# Fitting a nanobody to a Clostridium helix-turn-helix domain

An asparagine at the end of a helix sits at the centre of this site, offering hydrogen bonds from both its side chain and its backbone. It belongs to the target, a helix-turn-helix domain protein from Clostridium.

Target sequence: MNKTTTFREVFETVETGSFAAYKDLPENTLAEKIIKLRMLNGLTQRQFAARCGIGYSSLCRYEVGGVINSDNLEKIIGALNLDVHYFD

Starting nanobody: QVQLVEYGGGSVQAGGYLRLSCVASGSTSSIIRTGWYRQAPGKERELVASINTFGDTNYADSVKGRFTISRDNAKNTVYLQMNSLKPEDTAVYYCAALSLSSGWTEYWGQGTQVTVSS

Predicted structure:
């Protein structure tokens, strides 16, 4: 019923997937940018949250369109060495 | 631009070992993930192992416990240590790197042959 089951299936394939499979993912929304950054790094949601220093449940909400606070956004930018305007 | 050159391929008997090197040059600071792919004749290219900027590694199930990927950032080099080699590991091995600079770009080496004979 919900996309949550689909994300679990994607997690299993992402760990063994090709770089090329993910470079063309959309980046039109904040959630899409975050998903794309994570998948191109080859990380599960739990791993990505840990590497960025943010909560796992918070990341899961962000990836389905939940509101992200500026502190957590800054943590993602810092962890991945992104331009400060990457999410603008 | 990024250029990748593979070294260390060759022929070895089953049970042996090889170490592959992938040396990157050019705009290497933009590389976020490097991996080794392989392609045997008549088969699709498959990811063998990858390593990201954090040092997190991923392995194909067929090589887990036998192959190890590692990185030396000072030398811009990614290694694939291949132990307990089997004839099924025979393939052309390619280094590939994923870069984020003015967009997402994928770079590939020319490939190196690994042949494992029984």
């Amino acid at each position: 019923m919900n996309k949550t089951t689909t994300f679990r299936e994607v997690f299993e394939t992402v760990e063994t997937g090709s770089f090329a499979a993910y470079k063309d993912l959309p980046e039109n929304t904040l959630a899409e940018k975050i998903i794309k950054l994570r998948m191109l790094n080859g990380l599960t949601q739990r791993q990505f949250a840990a590497r960025c220093g943010i909560g796992y449940s918070s990341l899961c909400r962000y990836e389905v369109g939940g509101v992200i606070n500026s502190d957590n956004l800054e943590k993602i930018i810092g962890a991945l060495n992104l331009d400060v305007h990457y999410f603008d | 631009q990024v250029q990748l050159v593979e070294y260390g391929g060759g022929s070895v008997q089953a049970g042996g070992y090889l170490r592959l090197s992938c040396v990157a040059s050019g705009s290497t600071s933009s590389i976020i993930r490097t991996g080794w792919y392989r392609q045997a004749p008549g088969k699709e290219r498959e990811l063998v192992a990858s390593i990201n900027t954090f040092g997190d590694t991923n392995y194909a199930d067929s090589v887990k416990g036998r192959f190890t990927i590692s990185r030396d950032n000072a030398k811009n080099t990614v290694y694939l240590q291949m132990n307990s080699l089997k004839p099924e590991d025979t393939a052309v091995y390619y280094c590939a790197a994923l870069s984020l600079s003015s967009g997402w770009t994928e770079y590939w080496g020319q490939g190196t042959q690994v042949t494992v004979s029984s």

Numbering runs sequentially along each chain rather than following an antibody scheme. All structures and binding effects are computed by a model, not measured.

That asparagine is target N41, and the binder meets it through R33 in CDR1 and N52 in CDR2. Each variant mutates the running best, initially the starting nanobody, and its mutations are carried forward only where stated.

## CDR1 and its partners

Problem: Binder R33 lies against target F19 and N41. What does R33I do?

Solution: Predicted affinity is about the same, and the starting design stays. Isoleucine touches target F19 alone, binder N52 picks up packing against target N41, and binder I32 leaves target L40. The gains and losses may cancel.

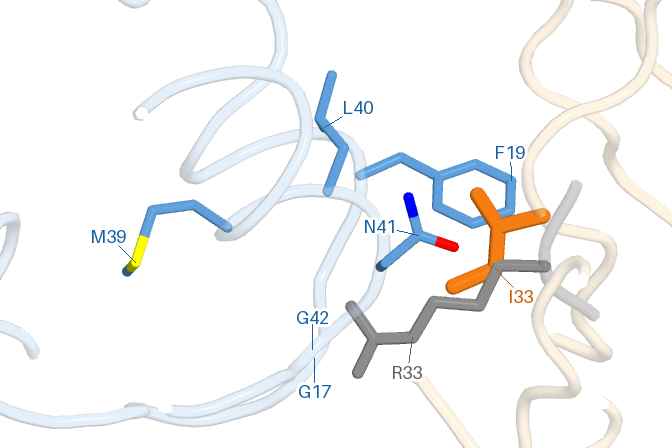
R33I near target F19, L40 and N41, with the old side chain gray, the new one orange and target residues blue. In every panel, a dashed line is a polar contact in that particular model; the text follows the consensus of the predictions, so the two can differ.

Problem: How does an aromatic ring, R33Y, fare against the same target F19 and N41?

Solution: The variant is a much poorer predicted binder. The model cannot place it reliably, perhaps because a rigid ring fits badly where arginine can bend.

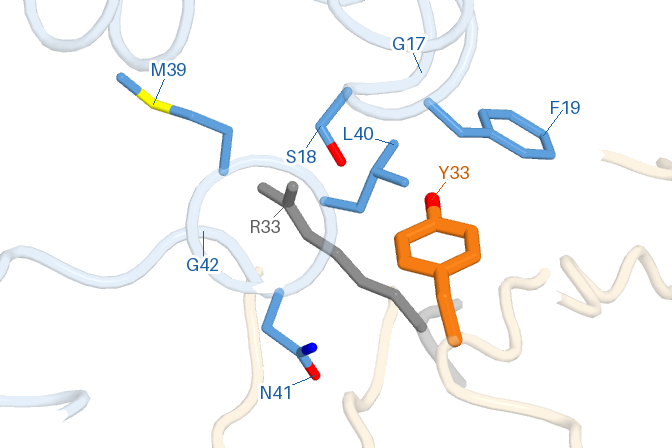
R33Y beside target F19, L40 and N41.

Problem: Binder D56 touches target L43 and forms a salt bridge with target R51. What if it changes along with R33, as R33H/D56N?

Solution: Predicted affinity is far lower, and no dependable pose emerges. Either the ring or the loss of the acidic charge could be responsible.

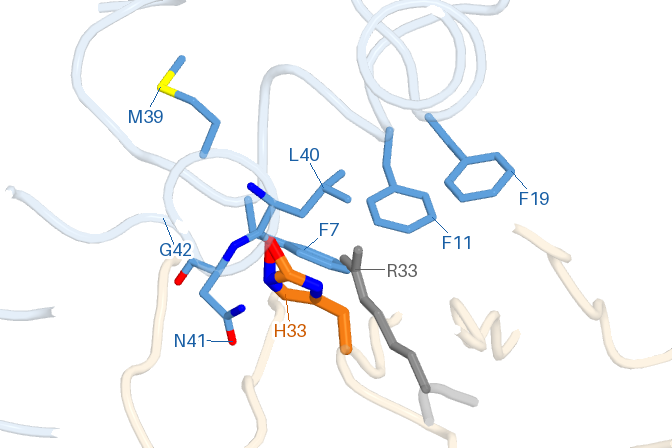
R33H near target F19, L40 and N41.

Problem: Binder I32 rests on target L40, and W104 in CDR3 covers target K36, L37 and L40. What follows from I32N/W104F?

Solution: The variant underperforms in silico, with its placement uncertain. Both mutations remove nonpolar surface facing target L40, a plausible cost that cannot be assigned to either alone.

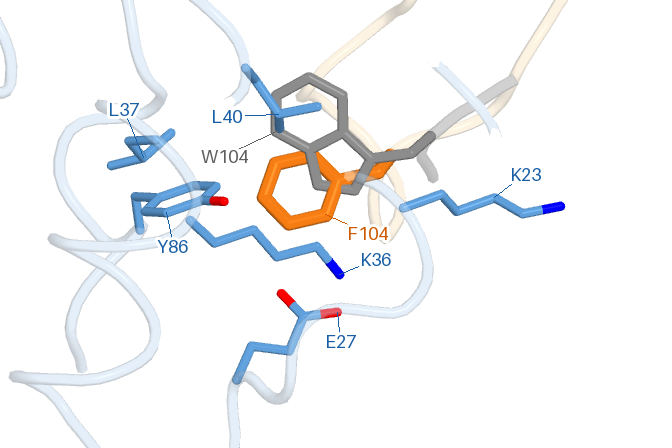
W104F beside target K36, L37 and L40.

Problem: Binder S29 has no consistent contact with the target. Does S29I matter?

Solution: Predicted affinity is higher, and S29I enters the running best. Isoleucine just grazes target N81, while binder W104 gains a hydrogen bond to target Y86. The benefit may therefore be partly indirect.

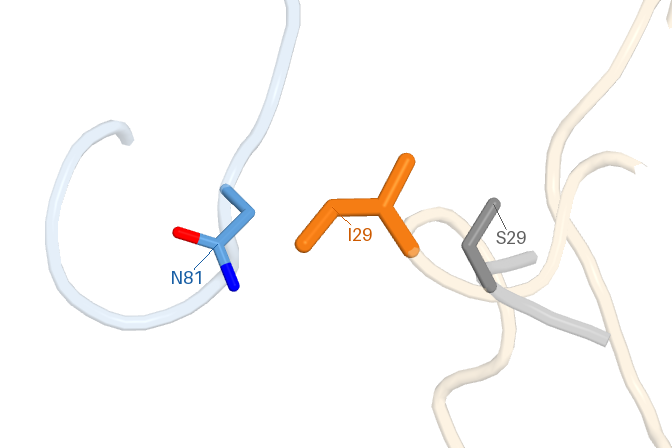
S29I beside target N81.

## CDR3 and its partners

Problem: Binder R33 now forms a salt bridge with target E15, touches target F19 and N41, and hydrogen-bonds to the target L40 backbone. Binder E106 meets target A20. What does R33D/E106F do?

Solution: By the model, the variant is far less likely to bind, and it finds no settled pose. Aspartate could repel target E15, although the phenylalanine may also contribute.

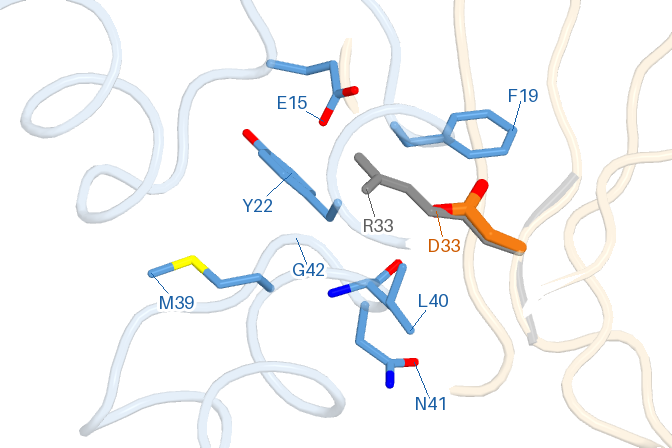
R33D, laid onto the earlier pose, near target E15, F19 and L40.

Problem: Binder L100 lies on target Y86, and binder E106 on target A20. How does L100R/E106W compare?

Solution: It is a better predicted binder and becomes the running best. R100 keeps the target Y86 contact and forms a salt bridge with target E27, despite the nearby positive charge of target K33. W106 lies against target F19 and K23.

The pose also shifts. Binder S30 and R33 gain hydrogen bonds to the backbones of target N81 and N41 respectively, and binder I32 reaches target L37, while framework Y37 leaves target S18 and F19. The new charge pair plausibly helps, but neither mutation is tested alone.

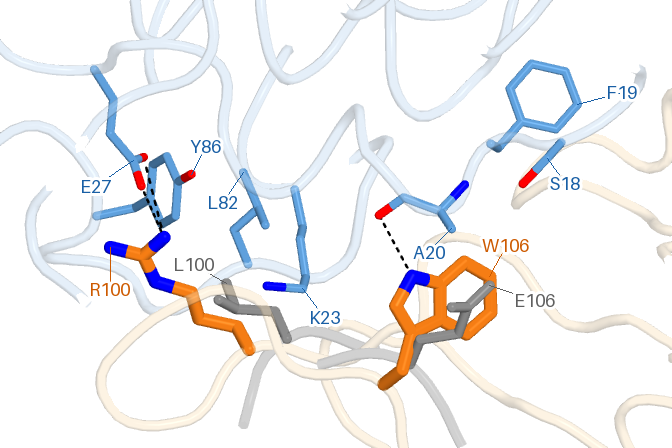
L100R/E106W near target F19, K23, E27 and Y86.

## CDR2 and its surroundings

Problem: Binder I29 touches target N81, and binder D56 pairs with target R51. What happens with I29S/D56S?

Solution: Predicted affinity is much lower, with no reliable complex to inspect. The variant undoes a helpful mutation and removes the acid facing target R51, and both may matter.

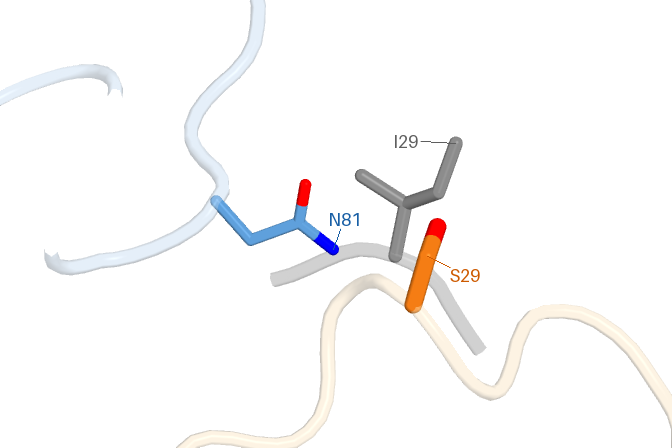
I29S beside target N81.

Problem: Binder F54 sits among target N41, L43, R51, A79 and L80. What does the added hydroxyl of F54Y do?

Solution: The variant underperforms badly in silico and cannot be positioned with confidence. This largely nonpolar pocket may lack room or a hydrogen-bond partner for the hydroxyl.

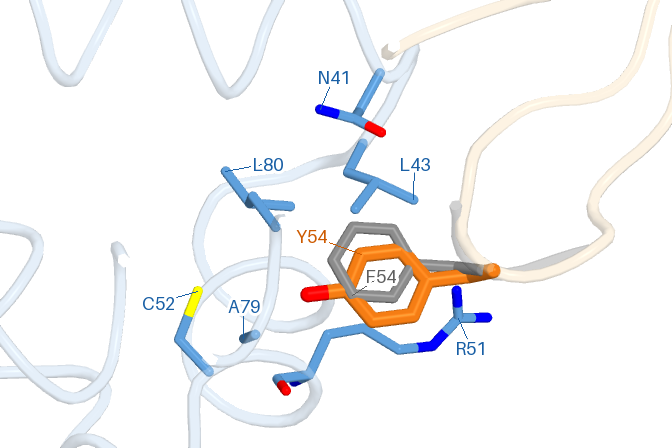
F54Y among target L43, R51, A79 and L80.

Problem: Binder T53 hydrogen-bonds to target N41 through both backbone and side chain, and touches target L80. What is the effect of T53A?

Solution: The variant outperforms the running best in silico and replaces it. Alanine keeps only the backbone bond, so the contacts do not explain the gain. A smaller side chain might let the loop settle more easily.

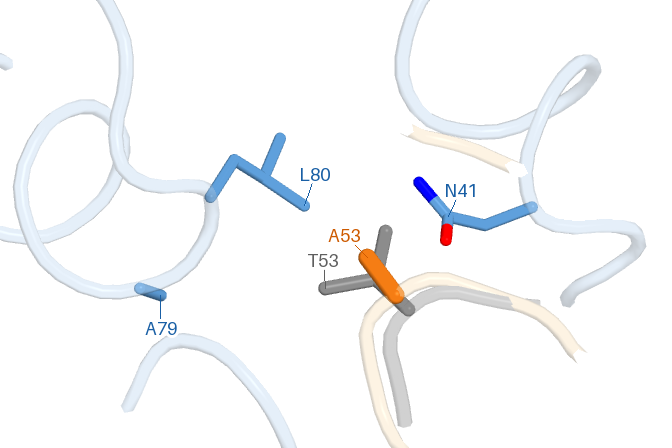
T53A near target N41, A79 and L80.

## Around target F19 and K23

Problem: Binder R33 touches target F19 and bonds to the backbones of target L40 and N41, while binder G35 makes no lasting contact. How does R33I/G35S fare?

Solution: It is a poorer predicted binder. I33 only brushes target A20 and L40, and S35 finds no steady partner. R33I is neutral in the starting design, so arginine's backbone bonds may have become more valuable since, though G35S complicates the comparison.

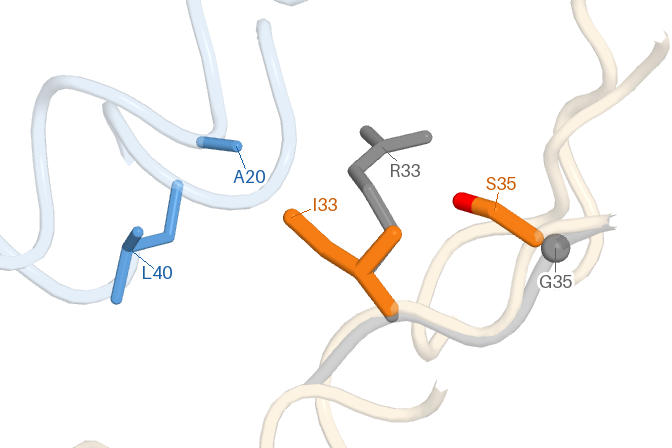
R33I/G35S near target A20 and L40, with the old binder laid onto the new pose.

Problem: Binder W106 rests against target K23, and binder G35 still has no regular partner. What does G35S/W106E do?

Solution: Predicted affinity is higher, and both mutations join the running best, returning position 106 to its original glutamate. E106 skims target A20, and S35 makes no steady contact. These contacts leave the gain unexplained.

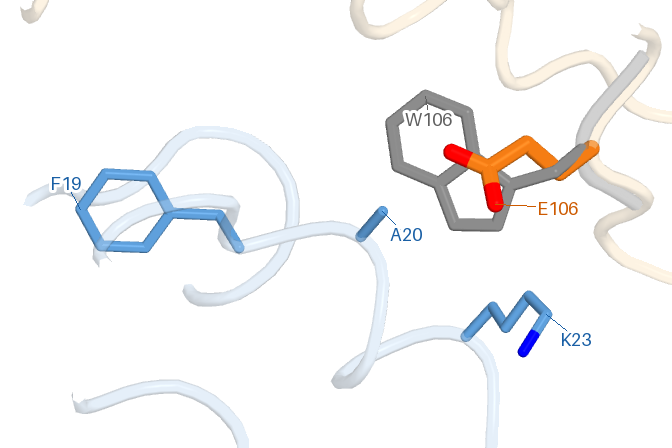
W106E near target F19, A20 and K23.

## Around target N41 and the adjoining pocket

Problem: Binder F54 now also reaches target F48 in its pocket, and L98 in CDR3 contacts target K23 and L40. What comes of F54S/L98D?

Solution: The model finds binding far less likely and gives no trustworthy pose. Replacing both hydrophobic side chains with small polar ones probably sacrifices packing, though their separate costs are unknown.

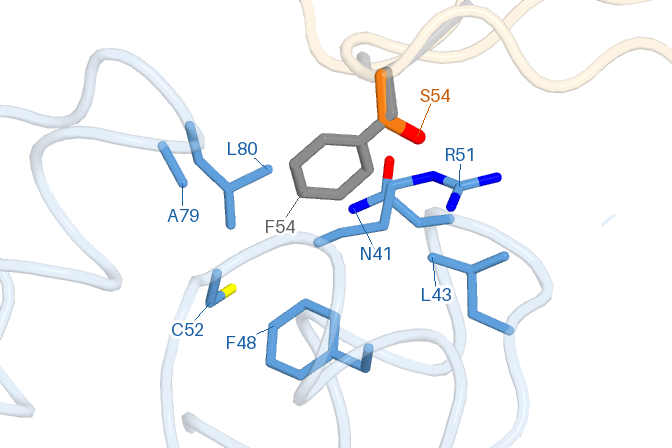
F54S, laid onto the earlier pose, among target L43, F48, R51 and L80.

Problem: Binder I29 touches target N81, and the backbone of binder A53 bonds to target N41. What if both grow, as I29F/A53L?

Solution: Predicted affinity is much lower. L53 touches target L80 but loses the backbone bond, and F29 has no steady partner. Binder S30, I32 and F54 lose target N81, L37 and F48 respectively, although binder R33 and S50 gain packing. The extra bulk may displace the loops.

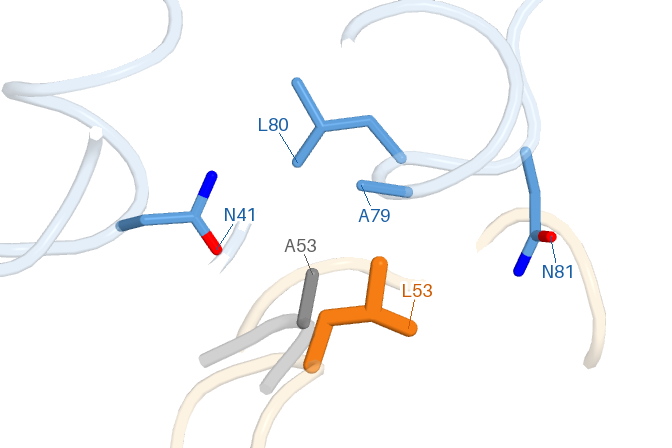
A53L near target N41, L80 and N81.

Problem: Binder F54 contacts target N41, L43, F48, R51, A79 and L80. How does F54W compare?

Solution: This is a far poorer predicted binder. Tryptophan keeps those neighbours except target F48. Binder S30 loses its bond to target N81, and binder I32 leaves target L37 and N41, despite new packing elsewhere on target F19 and L43. The larger ring may sit less deeply and disturb CDR1.

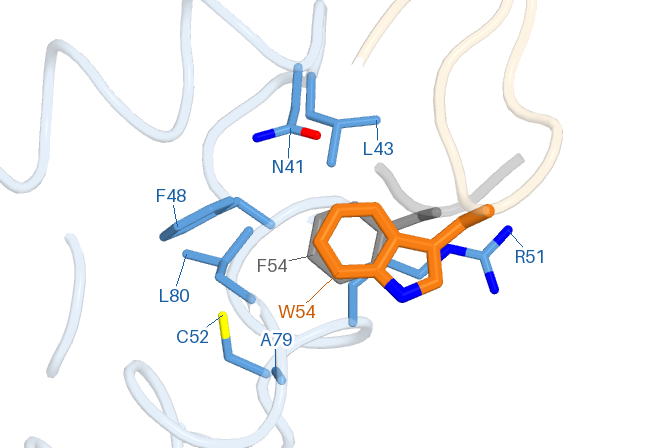
F54W among target L43, F48, R51 and L80.

Problem: Binder N52 lies against target N41 and hydrogen-bonds to its backbone. What does N52T change?

Solution: Predicted affinity is far lower. Threonine still touches target N41, but the hydrogen bonds to it from binder positions 33, 52 and 53 disappear. Binder I32 also leaves target L37, while binder I29 gains a backbone bond to target N81. Asparagine's amide probably organizes the surrounding network.

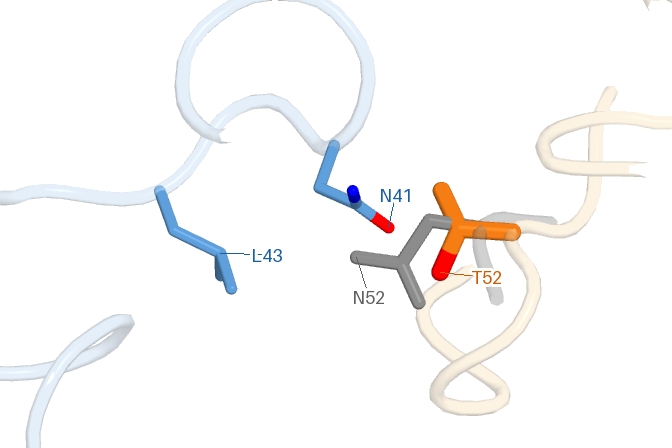
N52T beside target N41 and L43.

Problem: Binder R33 contacts target F19 and the backbones of target L40 and N41, while binder E106 grazes target A20. What about R33N/E106W?

Solution: The variant strongly underperforms in silico. N33 keeps target F19 and L40 but loses the bond to target N41. W106 covers target F19, A20 and K23 and bonds to the A20 backbone, while binder I32 and L98 lose contacts. Asparagine may be too short, and tryptophan's added contacts apparently do not compensate.

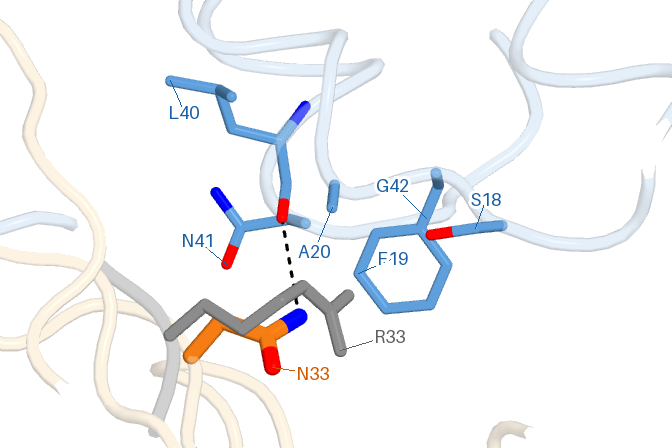
R33N near target F19, L40 and N41.

Problem: Binder A53 bonds to target N41 through its backbone, and binder D56 pairs with target R51. What does A53Y/D56N do?

Solution: By the model, the variant is much less likely to bind, and its pose is unresolved. Crowding at position 53 and the missing charge at 56 are both plausible causes.

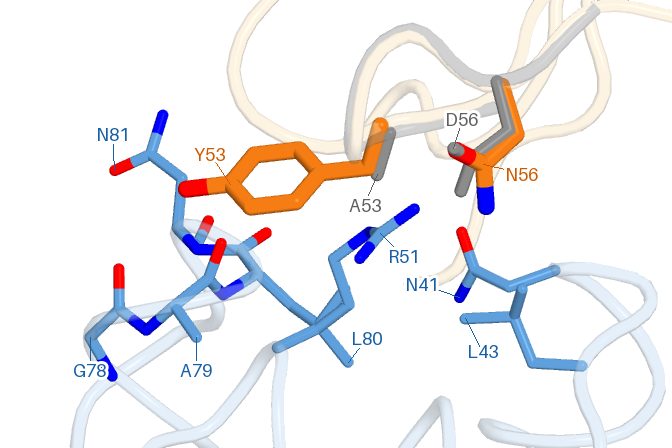
A53Y/D56N, laid onto the earlier pose, near target N41, R51 and L80.

## The whole interface

The overall best design carries S29I/G35S/T53A/L100R. It is a far better predicted binder than the start, and its interface is modelled with confidence.

Final sequence: QVQLVEYGGGSVQAGGYLRLSCVASGSTISIIRTSWYRQAPGKERELVASINAFGDTNYADSVKGRFTISRDNAKNTVYLQMNSLKPEDTAVYYCAALSRSSGWTEYWGQGTQVTVSS

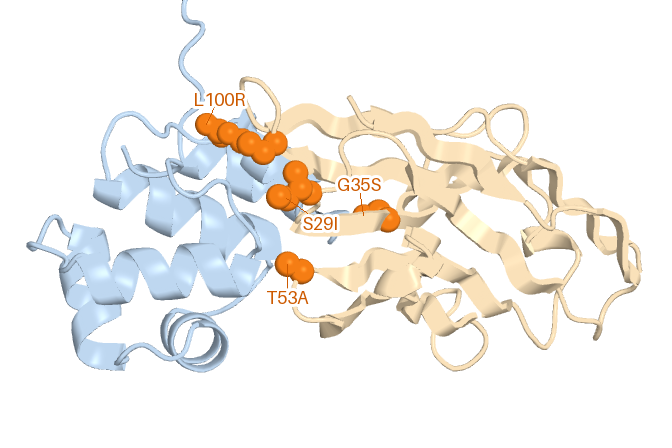
The final complex, with the target pale blue, the binder pale orange and side chains that differ from the start as orange spheres.

The predictions favor a binder that surrounds target N41 with hydrogen bonds, supplied by R33, N52 and the backbone of a small residue at 53. They favor phenylalanine at binder position 54, in the pocket lined by target L43, F48, A79 and L80.

Evidence from paired mutations is less direct. It supports hydrophobic binder residues I32, L98 and W104 over target L40, an acid at 56 facing target R51, and arginine at 100 facing target E27. At the edge, binder position 29 does better with isoleucine than with serine.

The clearest things to avoid in the binder are tyrosine or tryptophan at 54, threonine at 52 and tyrosine at 33. Bulk at 53 is also suspect, and extra contacts at 106 do not by themselves promise higher predicted affinity.